Target, a Type VI secretion protein: MKRLSLTLFCLLMPAAASAQLAPVPSFDDPRMQTIVYQPNMPVRLVVFPRASLKLMFHPGEHITRVVVSDGAAFTAAVLERSDAIELAPMRNGASATMKVETDQRSYTFELQTGEGLAAAYLVRFVPGETVAVSAAAPAPDAPLISYRLQGDRTVRPDRLYDDGTRTFIEWSRNRALPAVFGIGPGGSEEVVAGYMRDDVFVIDRIYNELVFRFDKERATARRESKPS

Starting binder: NEKVIIVYGKNTFSIEQNGEEKEVTAIQYKEDDSYFLDFEVTDKDGKSEKFRKELDPDVTKVLSQKEMKKIVQESLQ

All structures and outcomes here come from computed predictions of the interface, not from measurements.

## Mutant 1

Q: The binder's Glu2, in a loop, rests against target Val67. Is Glu2Ser predicted to impair binding?

A: Yes, severely, and the starting design stays. The model finds no reliable placement for the mutant, a larger effect than the Val67 contact readily explains.

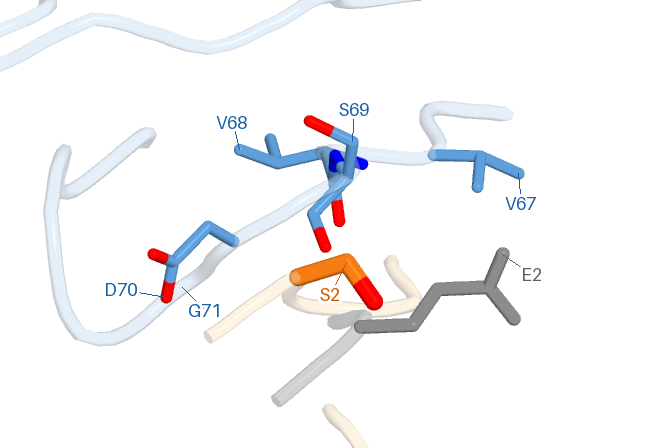
Glu2Ser laid onto the earlier pose, with the old side chain gray, the new one orange and target residues, including Val67 and Ser69, blue. These views use one predicted model apiece and draw its polar contacts as dashes; the text goes by what most predictions agree on, which may be fewer bonds.

## Mutant 2

Q: Ile27, on binder strand 2, touches target Val78, Glu80 and Ser82. In the model, does Ile27Lys tighten or loosen the complex?

A: It loosens the modelled complex greatly and is dropped. Lys27 hydrogen-bonds to the backbone of target Val78 and touches Val78, Leu79 and Glu80, while binder Ile5 leaves target Val66. The hydrogen bond probably cannot repay the cost of placing a charge against nonpolar Val78.

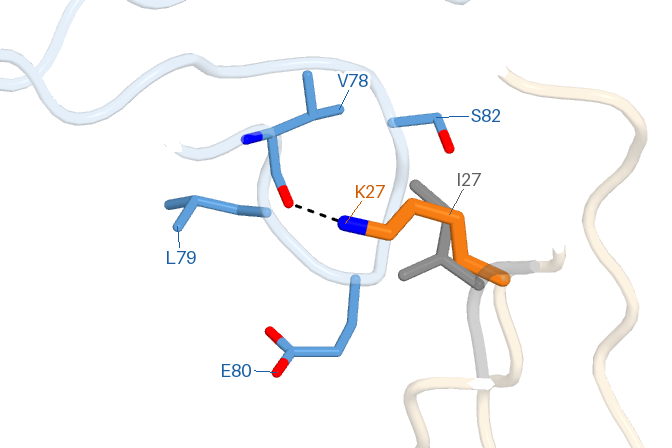
Ile27Lys beside target Val78, Leu79, Glu80 and Ser82.

## Mutant 3

Q: Lys50, on binder strand 4, lies against target Glu80 and forms a salt bridge with it. Imagine a version differing only by Lys50Arg. How would its affinity compare?

A: Predicted affinity is higher, and Lys50Arg is carried forward. Arg50 keeps the bridge without the packing, and binder Ile5 loses contact with target Val66. Arginine's broad guanidinium group may pair better with the carboxylate.

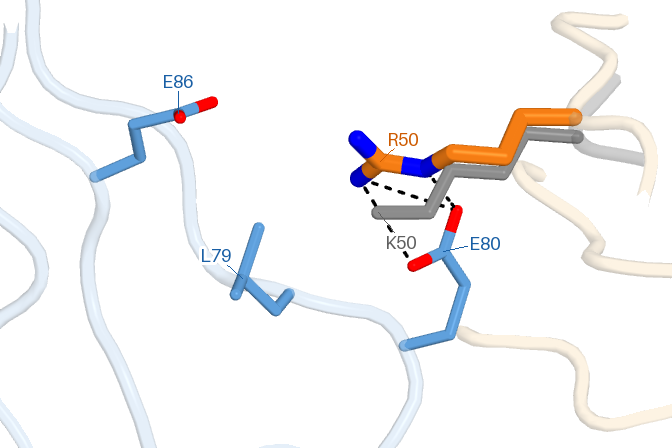
Lys50Arg with target Leu79, Glu80 and Glu86.

## Mutant 4

Q: Ile6, on binder strand 1, leans on target Arg65. After Ile6Leu, is the binder expected to be worse than the best design so far?

A: No, predicted binding is about the same, and Ile6 stays. Leucine also meets Arg65, presumably offering a similar nonpolar surface.

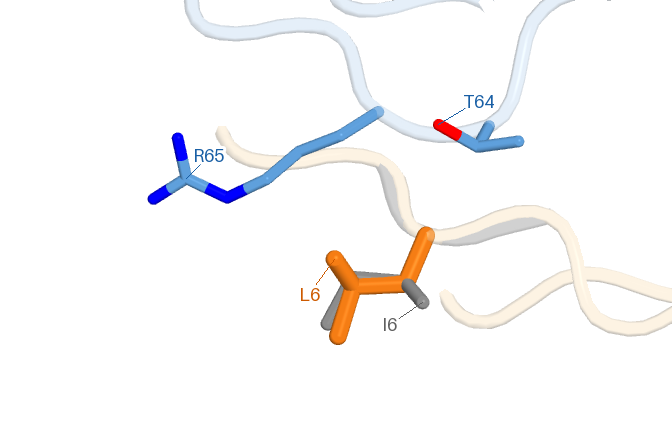
Ile6Leu next to target Thr64 and Arg65.

## Mutant 5

Q: Lys10, on binder strand 1, contacts target His62 and Arg81. Would the Lys10His mutant bind better or worse than the best design so far?

A: Better, by prediction, so His10 joins Arg50. Histidine keeps those contacts and also touches and hydrogen-bonds to target Ser82. That bond may help, as may removing a positive charge beside Arg81. Binder Asp38 also no longer sits close to the like-charged target Glu80.

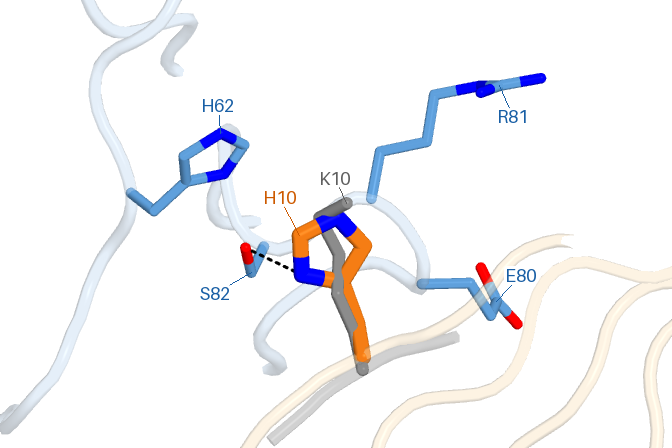
Lys10His among target His62, Arg81 and Ser82.

## Mutant 6

Q: The binder's loop residue Glu2 still adjoins target Val67. Does Glu2Val impair predicted binding?

A: Yes, predicted binding is badly impaired, and Glu2 is retained. No dependable bound arrangement emerges. Valine might seem a natural partner for Val67, and the contacts do not explain the loss.

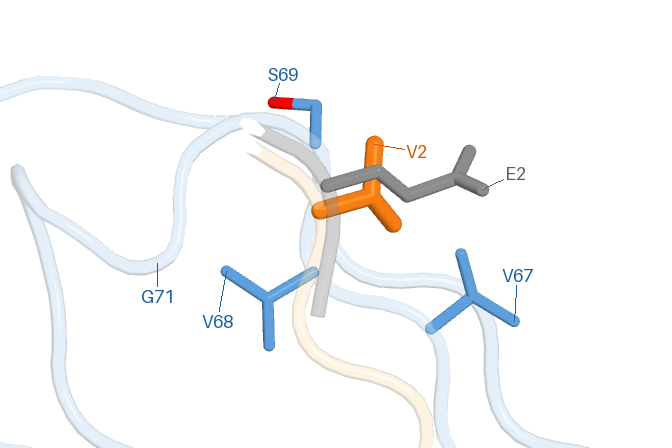
Glu2Val overlaid on the earlier pose, near target Val67, Val68 and Ser69.

## Mutant 7

Q: Phe51, on binder strand 4, has no lasting contact with the target. Does Phe51Tyr tighten or loosen the modelled complex?

A: Neither; the prediction is essentially unchanged, and Phe51 stays. Tyrosine makes no consistent contact either, so its hydroxyl probably adds nothing to the interface.

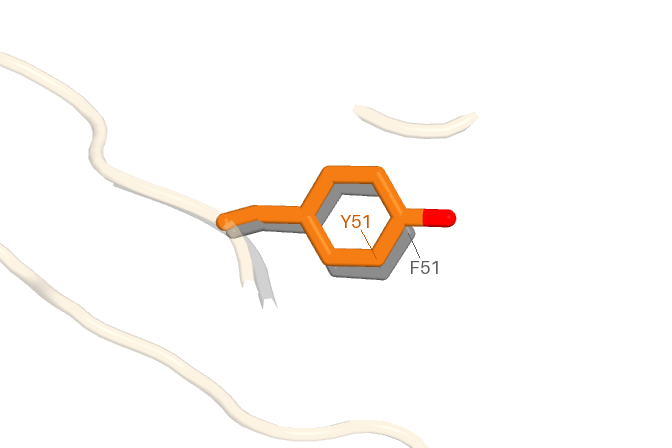
Phe51Tyr, with no target residue near enough to draw.

## Mutant 8

Q: On binder strand 1, Lys3 pairs its backbone with target Val68. Binder Ile27 touches target Val78, Glu80 and Ser82, and Glu40, on binder strand 3, abuts the like-charged Glu80. Imagine the best design so far with Lys3Ser/Ile27Leu/Glu40Gln. How would its affinity compare?

A: Predicted affinity is comparable, and the mutations are not kept. Ser3 preserves the backbone pairing, Leu27 meets the same neighbours, and Gln40 touches Glu80 without repulsion. Binder Ile5 also reaches Val78. Each change seems tolerable, though gains and losses could cancel.

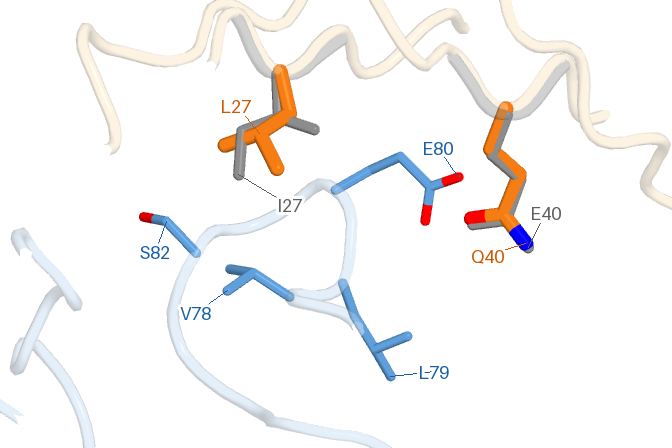
Ile27Leu/Glu40Gln facing target Val78, Glu80 and Ser82.

## Mutant 9

Q: Binder Ile27 sits against target Val78, Glu80 and Ser82. Is the binder worse after Ile27Tyr than the best design so far?

A: Yes, it is predicted to bind far worse, so Ile27 remains. The model cannot settle on a complex, perhaps because the aromatic ring is too bulky for this site.

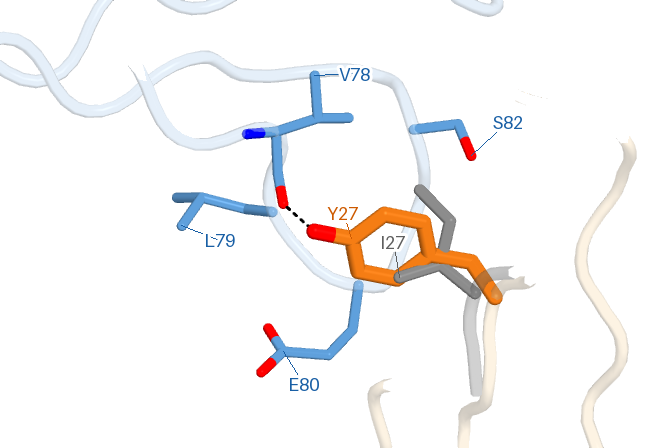
Ile27Tyr with target Val78, Leu79, Glu80 and Ser82.

## Mutant 10

Q: Binder Glu2 touches target Val67, binder Ile27 meets target Val78, Glu80 and Ser82, and Phe39, on binder strand 3, grazes Glu80. Would Glu2Lys/Ile27Lys/Phe39Tyr bind better or worse than the best design so far?

A: Far worse in the prediction, and the set is discarded. There is no trustworthy complex to inspect. Ile27Lys was damaging alone and is a likely contributor, but the effects cannot be separated here.

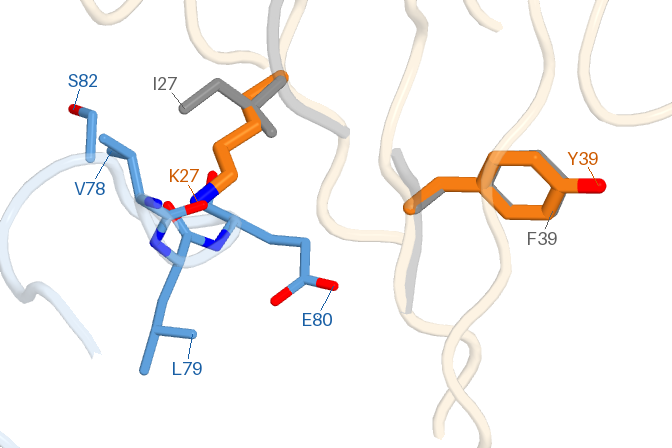
Ile27Lys/Phe39Tyr superimposed on the earlier pose, by target Val78 and Glu80.

## Mutant 11

Q: Binder Glu2 contacts target Val67, Ile5 on binder strand 1 pairs its backbone with target Val66, and binder Arg50 bridges to target Glu80. Is Glu2Leu/Ile5Leu/Arg50Lys expected to impair binding?

A: Yes, predicted binding suffers heavily, and none is kept. The binder's placement becomes uncertain. The set undoes the favorable arginine and alters the previously sensitive position 2, so the part played by Ile5Leu is unknown.

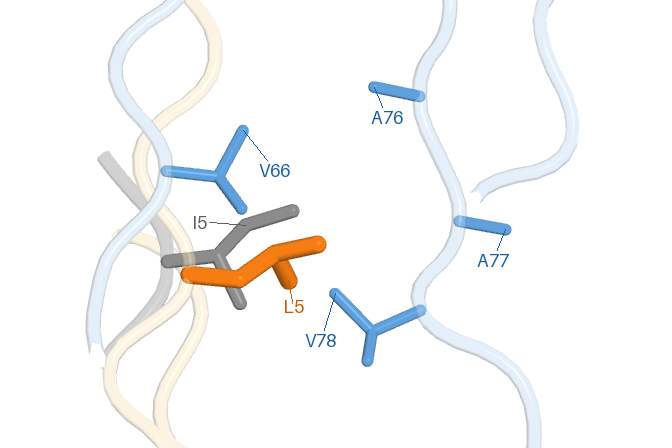
Ile5Leu laid onto the earlier pose, near target Val66, Ala76 and Val78.

## Mutant 12

Q: Binder Ile5 hydrogen-bonds to target Val66 through the backbone. Ala26, on binder strand 2, only brushes target Glu80, while binder Glu40 lies against it. In the model, does Ile5Tyr/Ala26Val/Glu40Leu tighten or loosen the complex?

A: It loosens the modelled complex substantially and is set aside. Tyr5 keeps the pairing, touches target Val66 and Ala76, and hydrogen-bonds to the Ala76 backbone. Val26 still skims Glu80, and Leu40 meets it without repulsion. Binder His10, however, trades its target Arg81 contact and Ser82 hydrogen bond for a bond to His62. That shift may outweigh the gains, though no single mutation can be blamed.

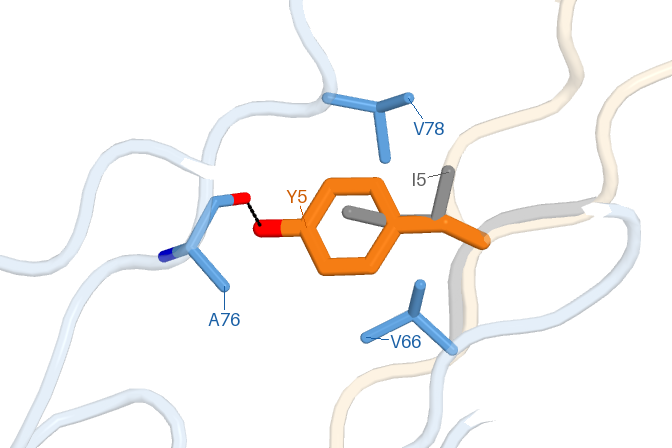
Ile5Tyr beside target Val66, Ala76 and Val78.

## Mutant 13

Q: Binder Lys3 pairs with the backbone of target Val68. Imagine changing the best design so far only by Lys3Arg. How would its affinity compare?

A: Computed affinity is roughly unchanged, and the mutation is not adopted. The pairing persists, and binder Ile5 regains target Val66. Exchanging long, positive side chains probably matters little to a backbone contact.

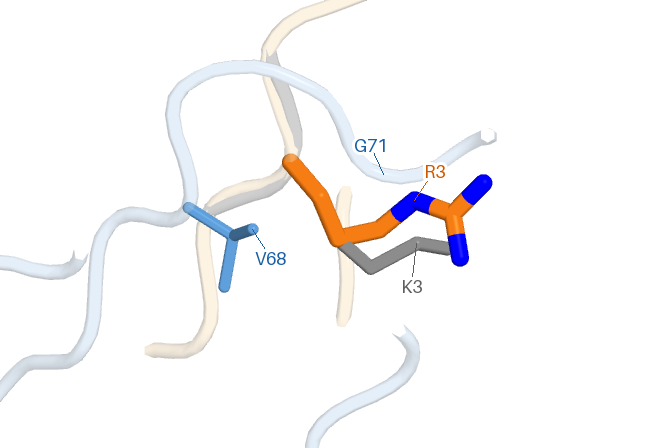
Lys3Arg near target Val68 and Gly71.

## Mutant 14

Q: On binder strand 1, Val4 touches target Val67 and Ile5 pairs with target Val66, while binder Glu40 adjoins target Glu80. Is the binder worse after Val4Leu/Ile5Val/Glu40Leu than the best design so far?

A: Yes, predicted binding is much worse, and the set is dropped. Leu4 contacts target Arg65 instead of Val67. Val5 keeps its backbone pairing, Leu40 touches Glu80, and binder Asn1 picks up target Ala72. Altered packing along the strand could be responsible, but so could Glu40Leu, which mutant 12 shares.

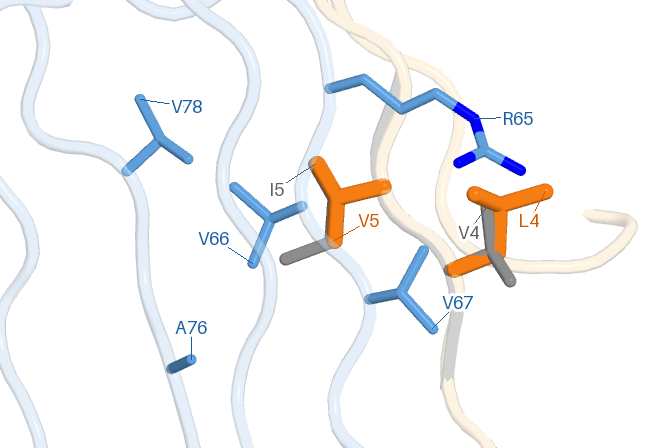
Val4Leu/Ile5Val opposite target Arg65, Val66 and Val67.

## Mutant 15

Q: Binder Lys3 pairs with the backbone of target Val68, binder Ile6 now just grazes target Thr64, and Thr25, on binder strand 2, contacts target Glu80 and Arg81. Would Lys3Leu/Ile6Asp/Thr25Ala bind better or worse than the best design so far?

A: It is predicted to bind better, and all three mutations are carried forward. Leu3 keeps the pairing and nestles against target Val68 and Ala76, Asp6 forms a salt bridge with target Arg65, and Ala25 retains threonine's neighbours. Binder Glu2 gains target Ser69, and binder Ile5 gains target Val66 and Val78. Added nonpolar packing and charge pairing plausibly both help, though neither is isolated.

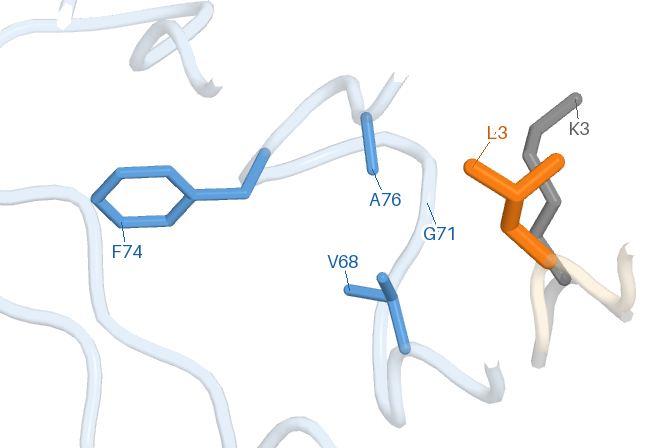
Lys3Leu with target Val68, Phe74 and Ala76.

## Mutant 16

Q: Val7, on binder strand 1, touches target Ile63, Thr64 and Val78 and pairs with the Thr64 backbone. Does Val7Thr impair modelled binding?

A: No; predicted binding is left about intact, and Val7 stays. Thr7 keeps the pairing and the Val78 contact and hydrogen-bonds to the Ile63 backbone. This may offset losses elsewhere: binder Ile5 and Ile27 part from target Val66 and Leu79, respectively, and binder His10 loses its bond to target Ser82.

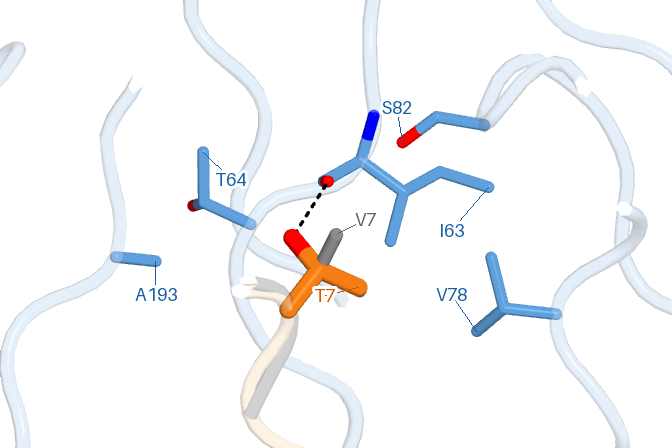
Val7Thr near target Ile63, Thr64 and Val78, with the old binder laid onto the new pose.

## Mutant 17

Q: The binder's loop residue Asn1 pairs its backbone with target Gly71. Binder Val7 meets target Ile63, Thr64 and Val78, and binder His10 meets target His62, Arg81 and Ser82. Does Asn1Ser/Val7Ser/His10Met tighten or loosen the modelled complex?

A: It loosens the predicted complex sharply and is discarded. Backbone pairing survives, but Ser7 touches only Thr64 and Met10 only Arg81. Binder Leu3 loses target Ala76, and binder Ile5 loses target Val66 and Val78. Thinner packing and the missing Ser82 hydrogen bond probably contribute together.

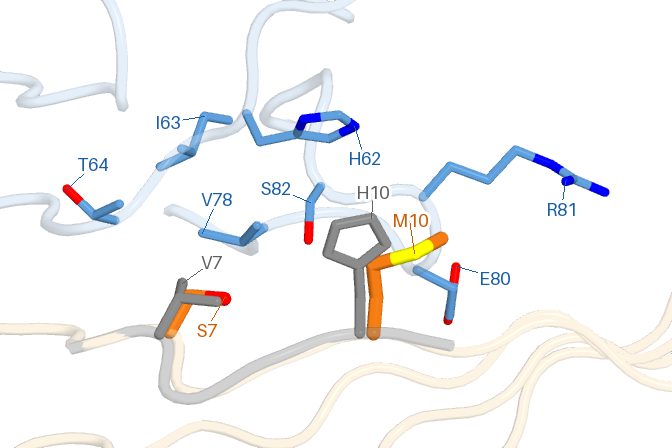
Val7Ser/His10Met among target His62, Thr64, Val78, Arg81 and Ser82.

## Mutant 18

Q: Binder Glu2 touches target Val67 and Ser69, while the binder's loop residues Asp58 and Val62 make no lasting target contact. Imagine the best design so far with Glu2Gly/Asp58Asn/Val62Pro. How would its affinity compare?

A: Predicted affinity is comparable, and the set is not adopted. Gly2 only skims target Val68 through Gly71, and Asn58 and Pro62 remain unengaged. The glutamate therefore seems dispensable here. Glycine's flexibility, the accompanying mutations or the changes from mutant 15 might explain the contrast with serine and valine.

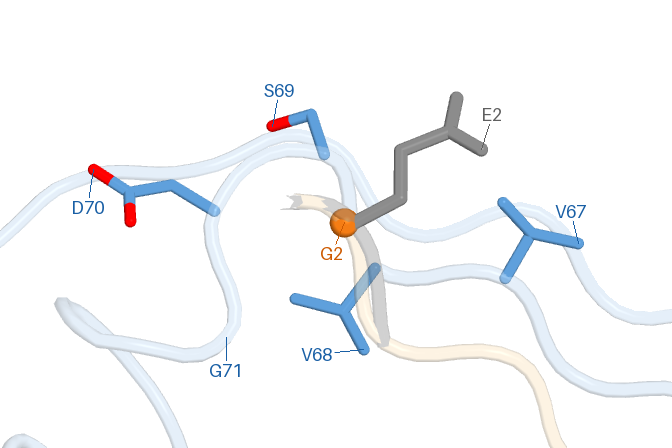
Glu2Gly alongside target Val67 through Gly71.

## The final design

The overall best is mutant 15, which carries Lys3Leu/Ile6Asp/Lys10His/Thr25Ala/Lys50Arg and is predicted to bind far better than the starting binder.

Final binder: NELVIDVYGHNTFSIEQNGEEKEVAAIQYKEDDSYFLDFEVTDKDGKSERFRKELDPDVTKVLSQKEMKKIVQESLQ

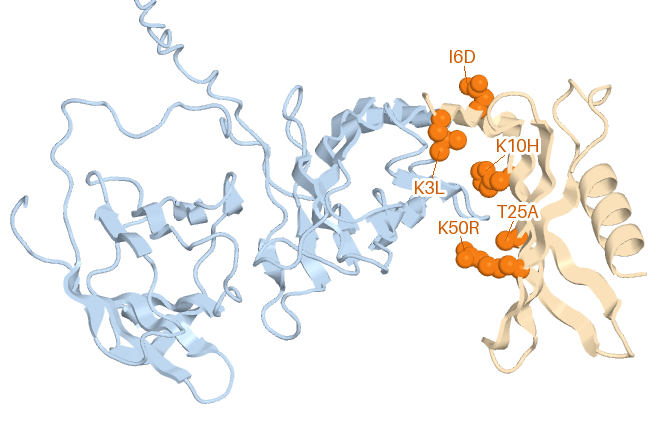
The whole final complex, with the target pale blue, the binder pale orange and side chains that differ from the start as orange spheres.

## What the target wants

The predictions favor a binder whose backbone at positions 1, 3, 5 and 7 hydrogen-bonds to target Gly71, Val68, Val66 and Thr64. Along that stretch they favor aliphatic side chains: binder Leu3, Val4, Ile5 and Val7 cover target Ile63, Val66 through Val68, Ala76 and Val78. Threonine, shaped like valine, is tolerated at position 7. Binder Asp6 complements target Arg65, although it improved the design only in company with Leu3 and Ala25.

Around the target loop from Leu79 to Ser82, the predictions favor histidine at binder position 10, hydrogen-bonding to Ser82, and a medium aliphatic residue at 27. Alanine suffices at 25. Arginine is preferred to lysine at 50, where it ends up forming salt bridges with target Glu80 and Glu86.

They disfavor lysine or tyrosine at binder position 27, and serine or valine at 2, at least in the earlier designs. Sets that replace Ile5, introduce Leu40, or pair Ser7 with Met10 also fare poorly, though individual blame is unresolved. A new hydrogen bond or a removed repulsion does not ensure better predicted binding, so each is best judged alongside the packing it preserves or disturbs.